Side chains at the interface between a minibinder and FlgB

A glutamate on one helix of FlgB, a flagellar biosynthesis protein from Gammaproteobacteria, lies amid the aromatic and basic side chains of a 90-residue helical minibinder. Around it, the target presents further acidic residues alongside phenylalanine, tyrosine and histidine rings.

The target sequence is: MLYPDSRIIIFCKAPEPGKVKTRLATTIGNEAATTVHEFLAHHCLEGLFKENIAPIELWCAPDTTHEFFQYCASAYSVSLQRQWGNDLGERMENAFAQVLSNNKSAVIIGTDCPSISPAYLKSAFDCLEKSNAVIGPAEDGGYVLLGLRQLTSCIFHNMPWGQDQVLEKTIERLGREVIKLNTLWDIDYAKDVERLRETGTQIELAEDFKAHLSVLKLS

The starting binder sequence is: MESKKEKKKIIAKIARKISEKLLKKIKNISSEELIRKLHFVLYLFARAGAKPEIEEYVEKLEKEKDSEKRAKIIEEMLKKEDEIIEELSK

The glutamate is target E38, and it faces the binder's second helix, while the first helix reaches from target E31 to the stretch between E207 and V215. Each design makes one replacement in the running best, initially the starting binder, and is compared with it. All structures and binding effects here are computed rather than measured, and may be mistaken.

The first design makes the replacement E32->L in the binder's second helix, where the glutamate forms a salt bridge with target K50. Computed binding goes down. The leucine finds no steady partner, and binder K17 loses contact with target A211. Giving up a charge pair for a hydrocarbon with nothing to rest against probably explains the loss.

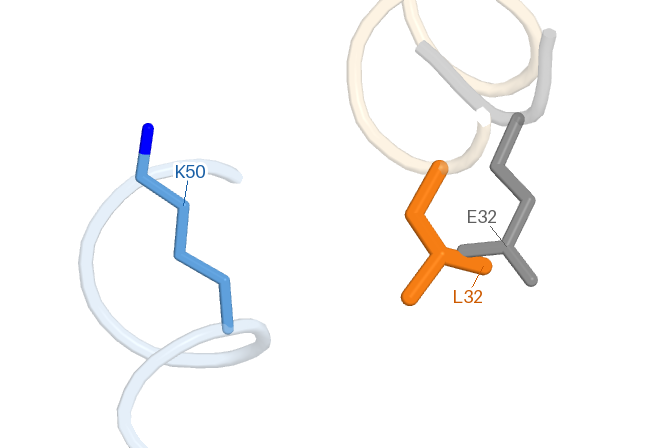
The E32->L replacement near target K50, with the old side chain in gray, the new one in orange and target residues in blue. Only one of the repeated predictions is pictured each time, with dashes for its possible hydrogen bonds; the discussion ignores those that don't recur across predictions.

Binder L42, on the same helix, has no lasting contact with the target, and is changed by L42->R. Predicted binding is essentially unchanged. The arginine does not engage the target either, which suggests that this position lies outside the interface. Binder K51 gains a salt bridge with target E67 and the first helix sheds some packing, but the starting binder remains the running best.

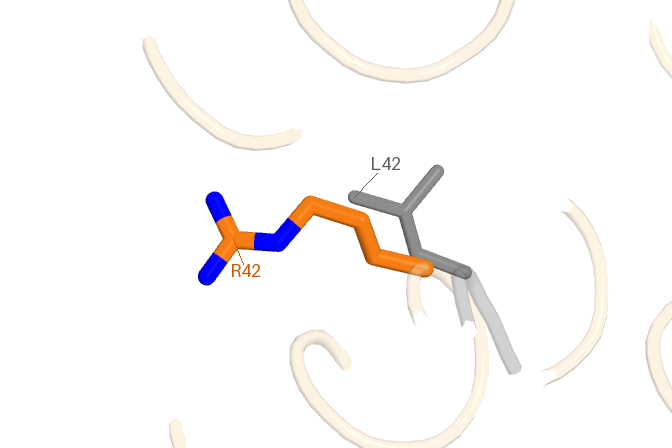
The L42->R replacement, with no target residue near enough to be drawn.

In the first helix, I14->Y replaces a binder isoleucine that rests against target T35, H212 and V215. The replacement is predicted to be very harmful. No reliable pose emerges, so the tyrosine's contacts cannot be described. A plausible inference is that its long, rigid ring does not fit the space the isoleucine occupies.

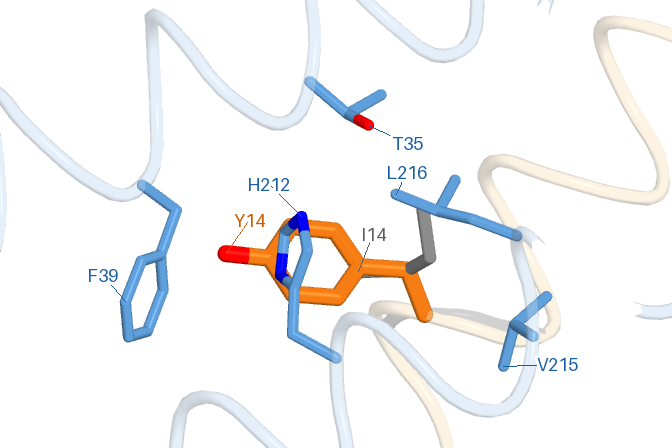
The I14->Y variant laid onto the earlier design's pose, with target T35, F39, H212, V215 and L216.

The replacement R47->N concerns a second-helix arginine that forms salt bridges with target E31 and E38 and also lies against E38. Predicted binding is reduced, and the placement of the binder becomes uncertain. Asparagine is short and neutral, so it probably offers neither the reach nor the charge that these glutamates favor.

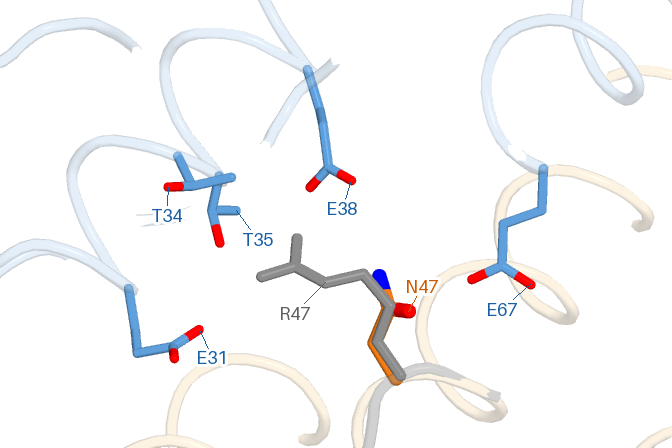
The R47->N replacement among target E31, T34, T35, E38 and E67.

One turn earlier, binder Y43 hydrogen-bonds to target E38 and packs against E38, E67 and F68. With Y43->Q, computed binding falls sharply and the complex has no dependable arrangement. Glutamine can still donate a hydrogen bond, so the likely deficits are the tyrosine's broad ring and the position in which that ring holds its hydroxyl.

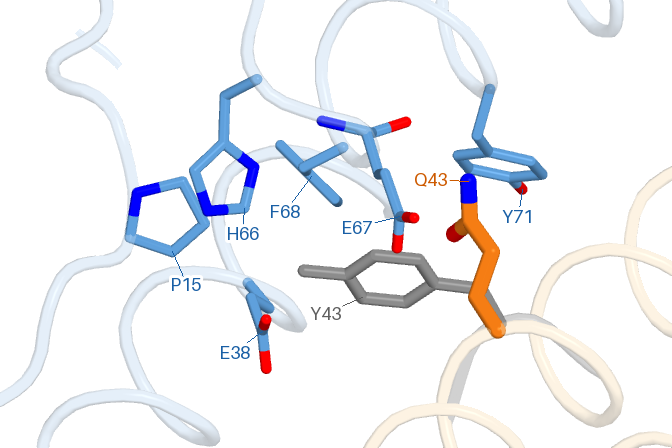
The Y43->Q variant laid onto the earlier design's pose, with target P15, E38, H66, E67, F68 and Y71.

The next design, I14->Q, puts an amide in place of the binder isoleucine that touches target T35, H212 and V215. It is predicted to be harmful. The glutamine lies against H212 and hydrogen-bonds to its backbone, but no longer contacts T35 or V215, and binder K17 leaves target A211. The new bond apparently does not make up for the poorer fit of this longer side chain.

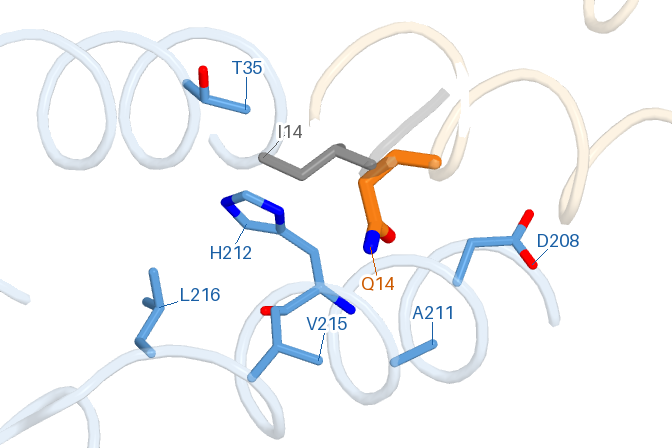
The I14->Q replacement beside target T35, D208, A211, H212, V215 and L216.

Binder F40 sits in the middle of the second helix, against target E38, F39, H42 and Y71. The replacement F40->R greatly reduces predicted binding, and no trustworthy pose is found. Although acidic residues are nearby, the immediate surroundings are largely aromatic, and a flexible, charged chain is probably a poor substitute for a ring among them.

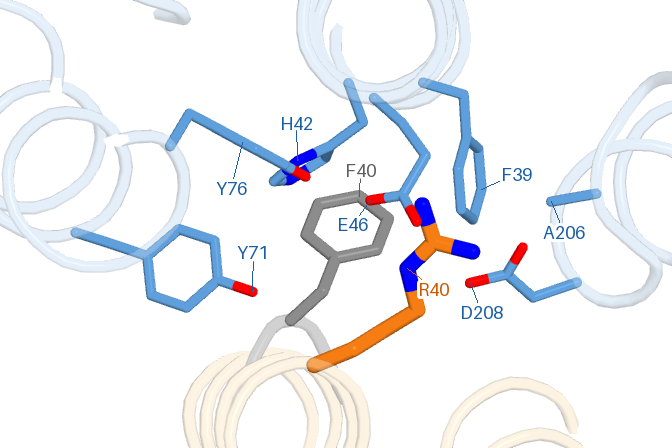
The F40->R replacement with target F39, H42, E46, Y71, Y76, A206 and D208.

In the binder's first helix, K25->L changes a lysine with no consistent target contact. This is predicted to be harmless. The leucine does touch target E207, but a hydrocarbon against an acidic side chain at the edge of the site seems to add little, and the replacement is not kept.

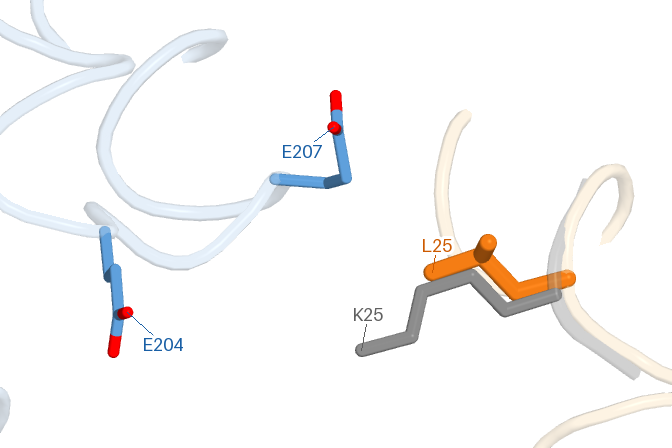
The K25->L replacement near target E204 and E207.

The replacement F40->W enlarges the binder ring that contacts target E38, F39, H42 and Y71. Predicted binding is greatly improved, and this design becomes the running best. The tryptophan keeps the packing with F39, H42 and Y71, gives up E38 and adds a hydrogen bond to target D208. Indole offers both a wider aromatic face and an NH donor, which plausibly suits a cluster of rings bordered by an aspartate.

The pose also shifts, so some of the benefit may arise elsewhere. Binder R47 gains a hydrogen bond to target T35, while binder I14 moves off T35 and V215 and now rests on D208, A211 and H212.

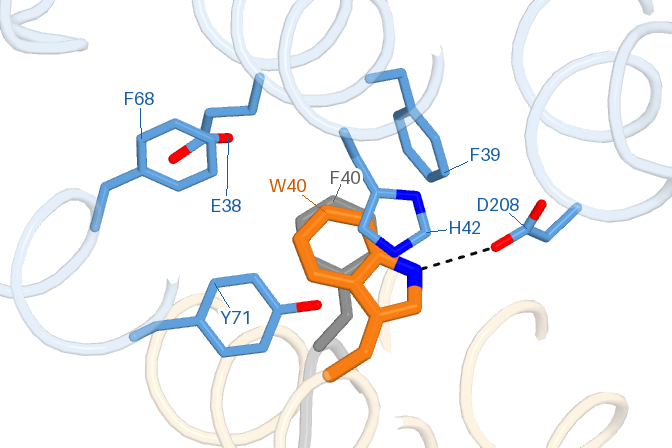
The F40->W replacement among target E38, F39, H42, F68, Y71 and D208.

With W40 carried forward, E2->Q alters a glutamate in the binder's N-terminal loop that pairs with target K217. Computed binding stays about level, and the replacement is not retained. The glutamine only grazes target V215 and K217. A salt bridge between residues so near the chain ends is probably too exposed and mobile to contribute much.

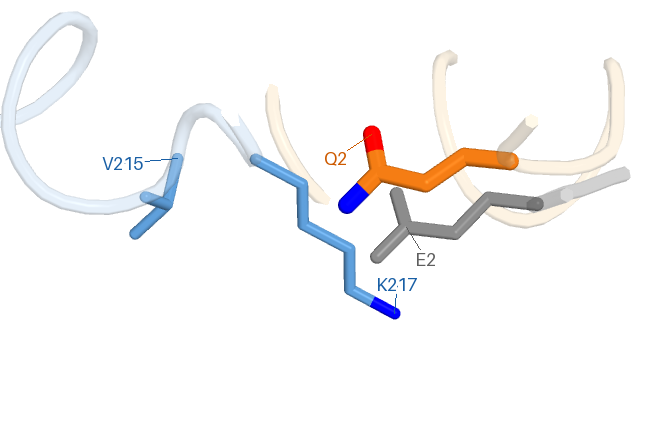
The E2->Q replacement near target V215 and K217.

The replacement I14->L exchanges the binder isoleucine, now against target D208, A211 and H212, for its isomer. Computed binding goes down. The leucine keeps A211 and H212 and trades D208 for target F39. These contacts do not clearly explain the decline, although branching farther from the backbone may place bulk where there is little room.

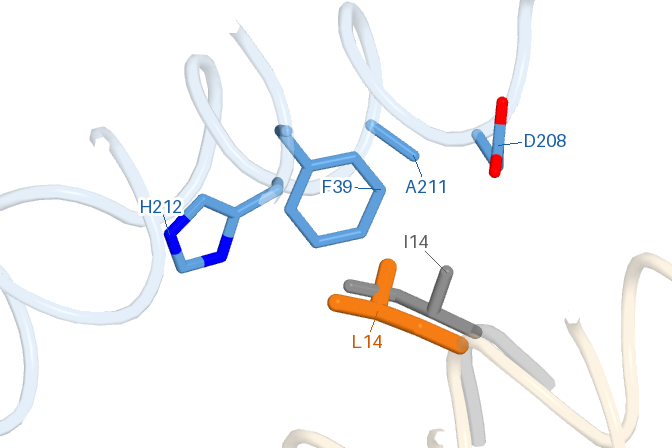
The I14->L replacement beside target F39, D208, A211 and H212.

Binder Y43 still hydrogen-bonds to target E38 and lies against E38, E67 and F68 when Y43->N is tried. The change is predicted to be very harmful, leaving no credible pose. Both amides thus fare badly here, which supports the inference that hydrogen-bonding ability cannot stand in for the tyrosine's size and shape.

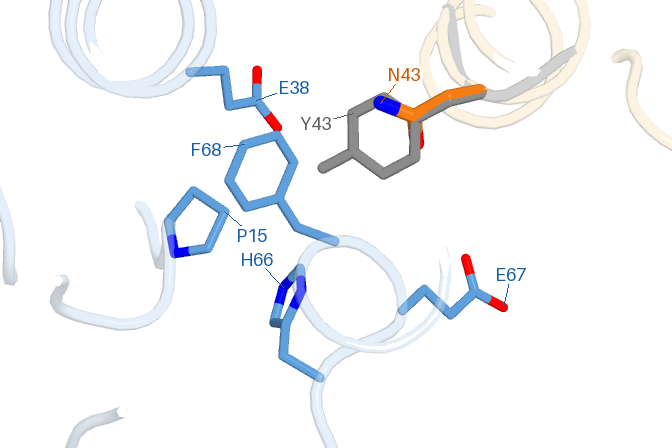
The Y43->N variant laid onto the earlier design's pose, with target P15, E38, H66, E67 and F68.

In the second helix, R36->Y replaces a binder arginine that forms a salt bridge with target E46 and packs against F49, A75 and Y76, close to the like charge of K50. Predicted binding is greatly reduced. The binder moves to a different pose, in which the tyrosine has no stable partner. Arginine probably suits this spot because its long chain can lie along nonpolar surface while its tip pairs with the glutamate.

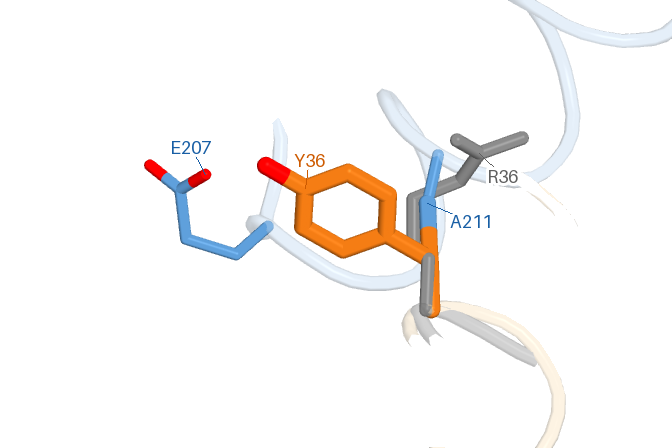
The R36->Y replacement, with the old binder laid onto the new pose, near target E207 and A211.

Another design, I14->F, substitutes for the binder isoleucine in contact with target D208, A211 and H212. Computed binding drops steeply. The phenylalanine touches A211 and H212 but not D208, and a new salt bridge between binder K37 and target E46 does not offset the loss. Since tyrosine behaves similarly, ring bulk is a likelier cause than the tyrosine's hydroxyl.

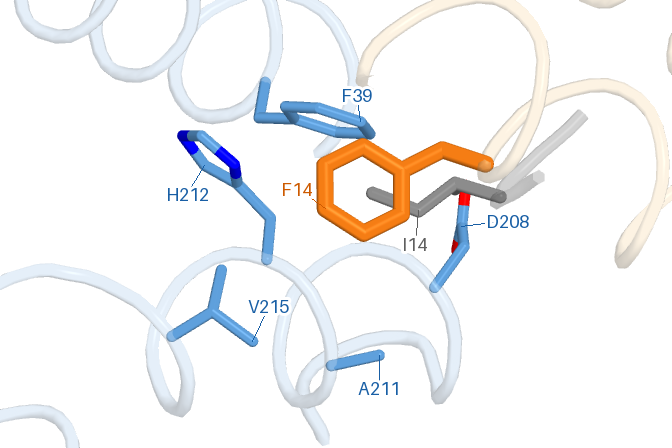
The I14->F replacement beside target F39, D208, A211, H212 and V215.

The same isoleucine, with the same partners, is shortened by I14->S. Predicted binding is about the same, and isoleucine stays in the running best. The serine touches and hydrogen-bonds to target H212. Elsewhere, binder W40 gains packing with target F68, binder L44 with target F39, and binder K37 pairs with target E46. Position 14 therefore seems limited more by shape than by polarity: serine may let the neighboring helix settle closer, whereas glutamine, leucine and the rings appear to fit less well than isoleucine.

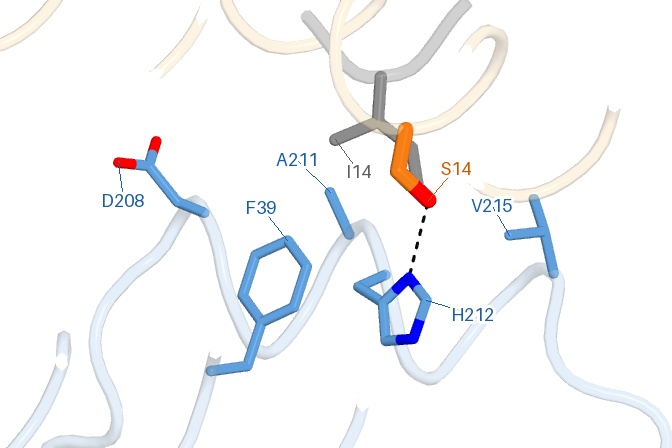
The I14->S replacement beside target F39, D208, A211, H212 and V215.

The replacement W40->V removes the binder indole that packs against target F39, H42 and Y71 and hydrogen-bonds to D208. A large fall in computed binding follows, and the binder cannot be placed with confidence. Valine is nonpolar but probably too small to span these residues, and its side chain has no donor for the aspartate. Together with the arginine result, this points to a preference for a large aromatic group.

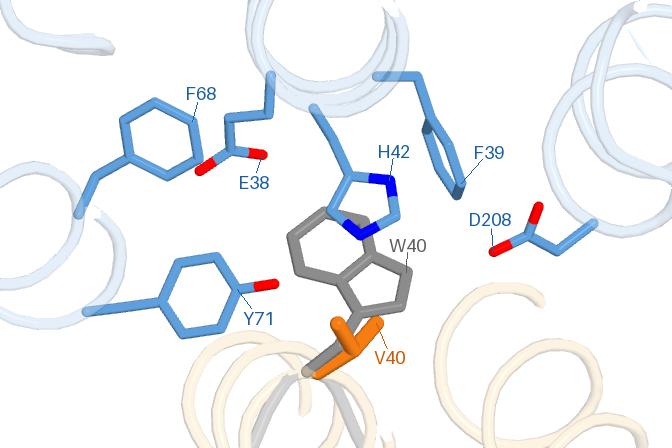
The W40->V variant laid onto the earlier design's pose, with target E38, F39, H42, F68, Y71 and D208.

In the binder's third helix, K51->R changes a lysine that forms a salt bridge with target E67. The replacement is predicted to be harmless and is not carried forward. Arginine makes the same bridge, so either basic side chain appears adequate.

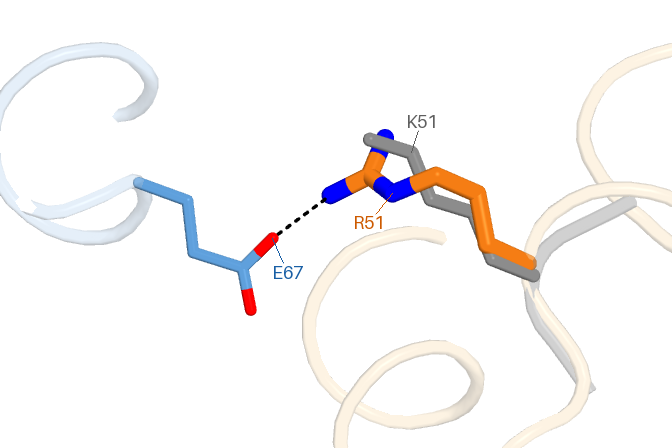
The K51->R replacement next to target E67.

Near the start of the first helix, K7->L replaces a binder lysine that lies against target E31 without forming a salt bridge. Predicted binding is improved, and this design becomes the running best. The leucine keeps the contact with E31, while binder K4 now packs and pairs with that glutamate and binder I11 meets target T35. Leucine may supply the packing without the cost of partly burying a charge, letting its neighbors engage the target.

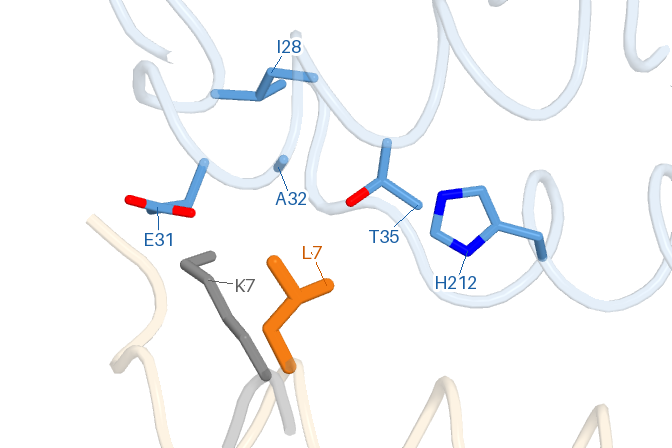
The K7->L replacement among target I28, E31, A32, T35 and H212.

The best design overall carries F40->W and K7->L. It has a confidently modelled interface and is predicted to bind far better than the starting binder.

Its sequence is: MESKKELKKIIAKIARKISEKLLKKIKNISSEELIRKLHWVLYLFARAGAKPEIEEYVEKLEKEKDSEKRAKIIEEMLKKEDEIIEELSK

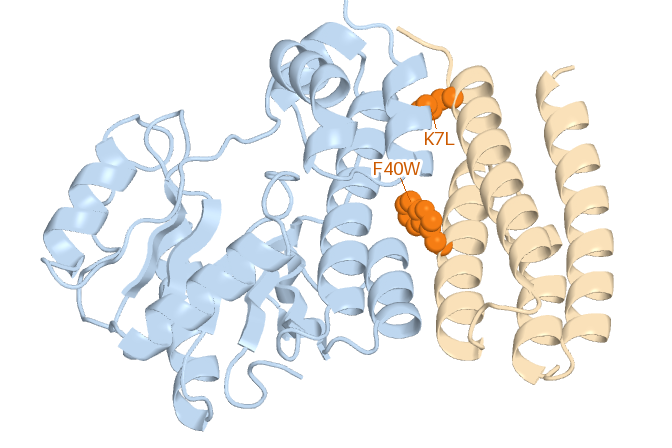
The final complex, with the target in pale blue, the binder in pale orange and the side chains that differ from the start as orange spheres.

The predictions favor a binder whose second helix carries the interface with two aromatic residues flanked by arginines. Position 40 calls for a large ring against target F39, H42 and Y71, and tryptophan, which also bonds to D208, is the best of those tried. Tyrosine is favored at 43, against target E38, E67, F68 and Y71. Arginine suits position 36, where it meets target E46 and the surface of F49, A75 and Y76, and position 47, where it meets T35 and E38. Glutamate is preferred to leucine at 32, although in the final model it rests on target F49 rather than pairing with K50.

On the first helix, the predictions favor leucine over lysine at 7, and isoleucine or a small serine at 14. The replacements tried at binder positions 2, 25, 42 and 51 make little computed difference. The changes to avoid are rings, leucine or glutamine at 14, arginine or valine at 40, amides at 43, and the loss of either flanking arginine.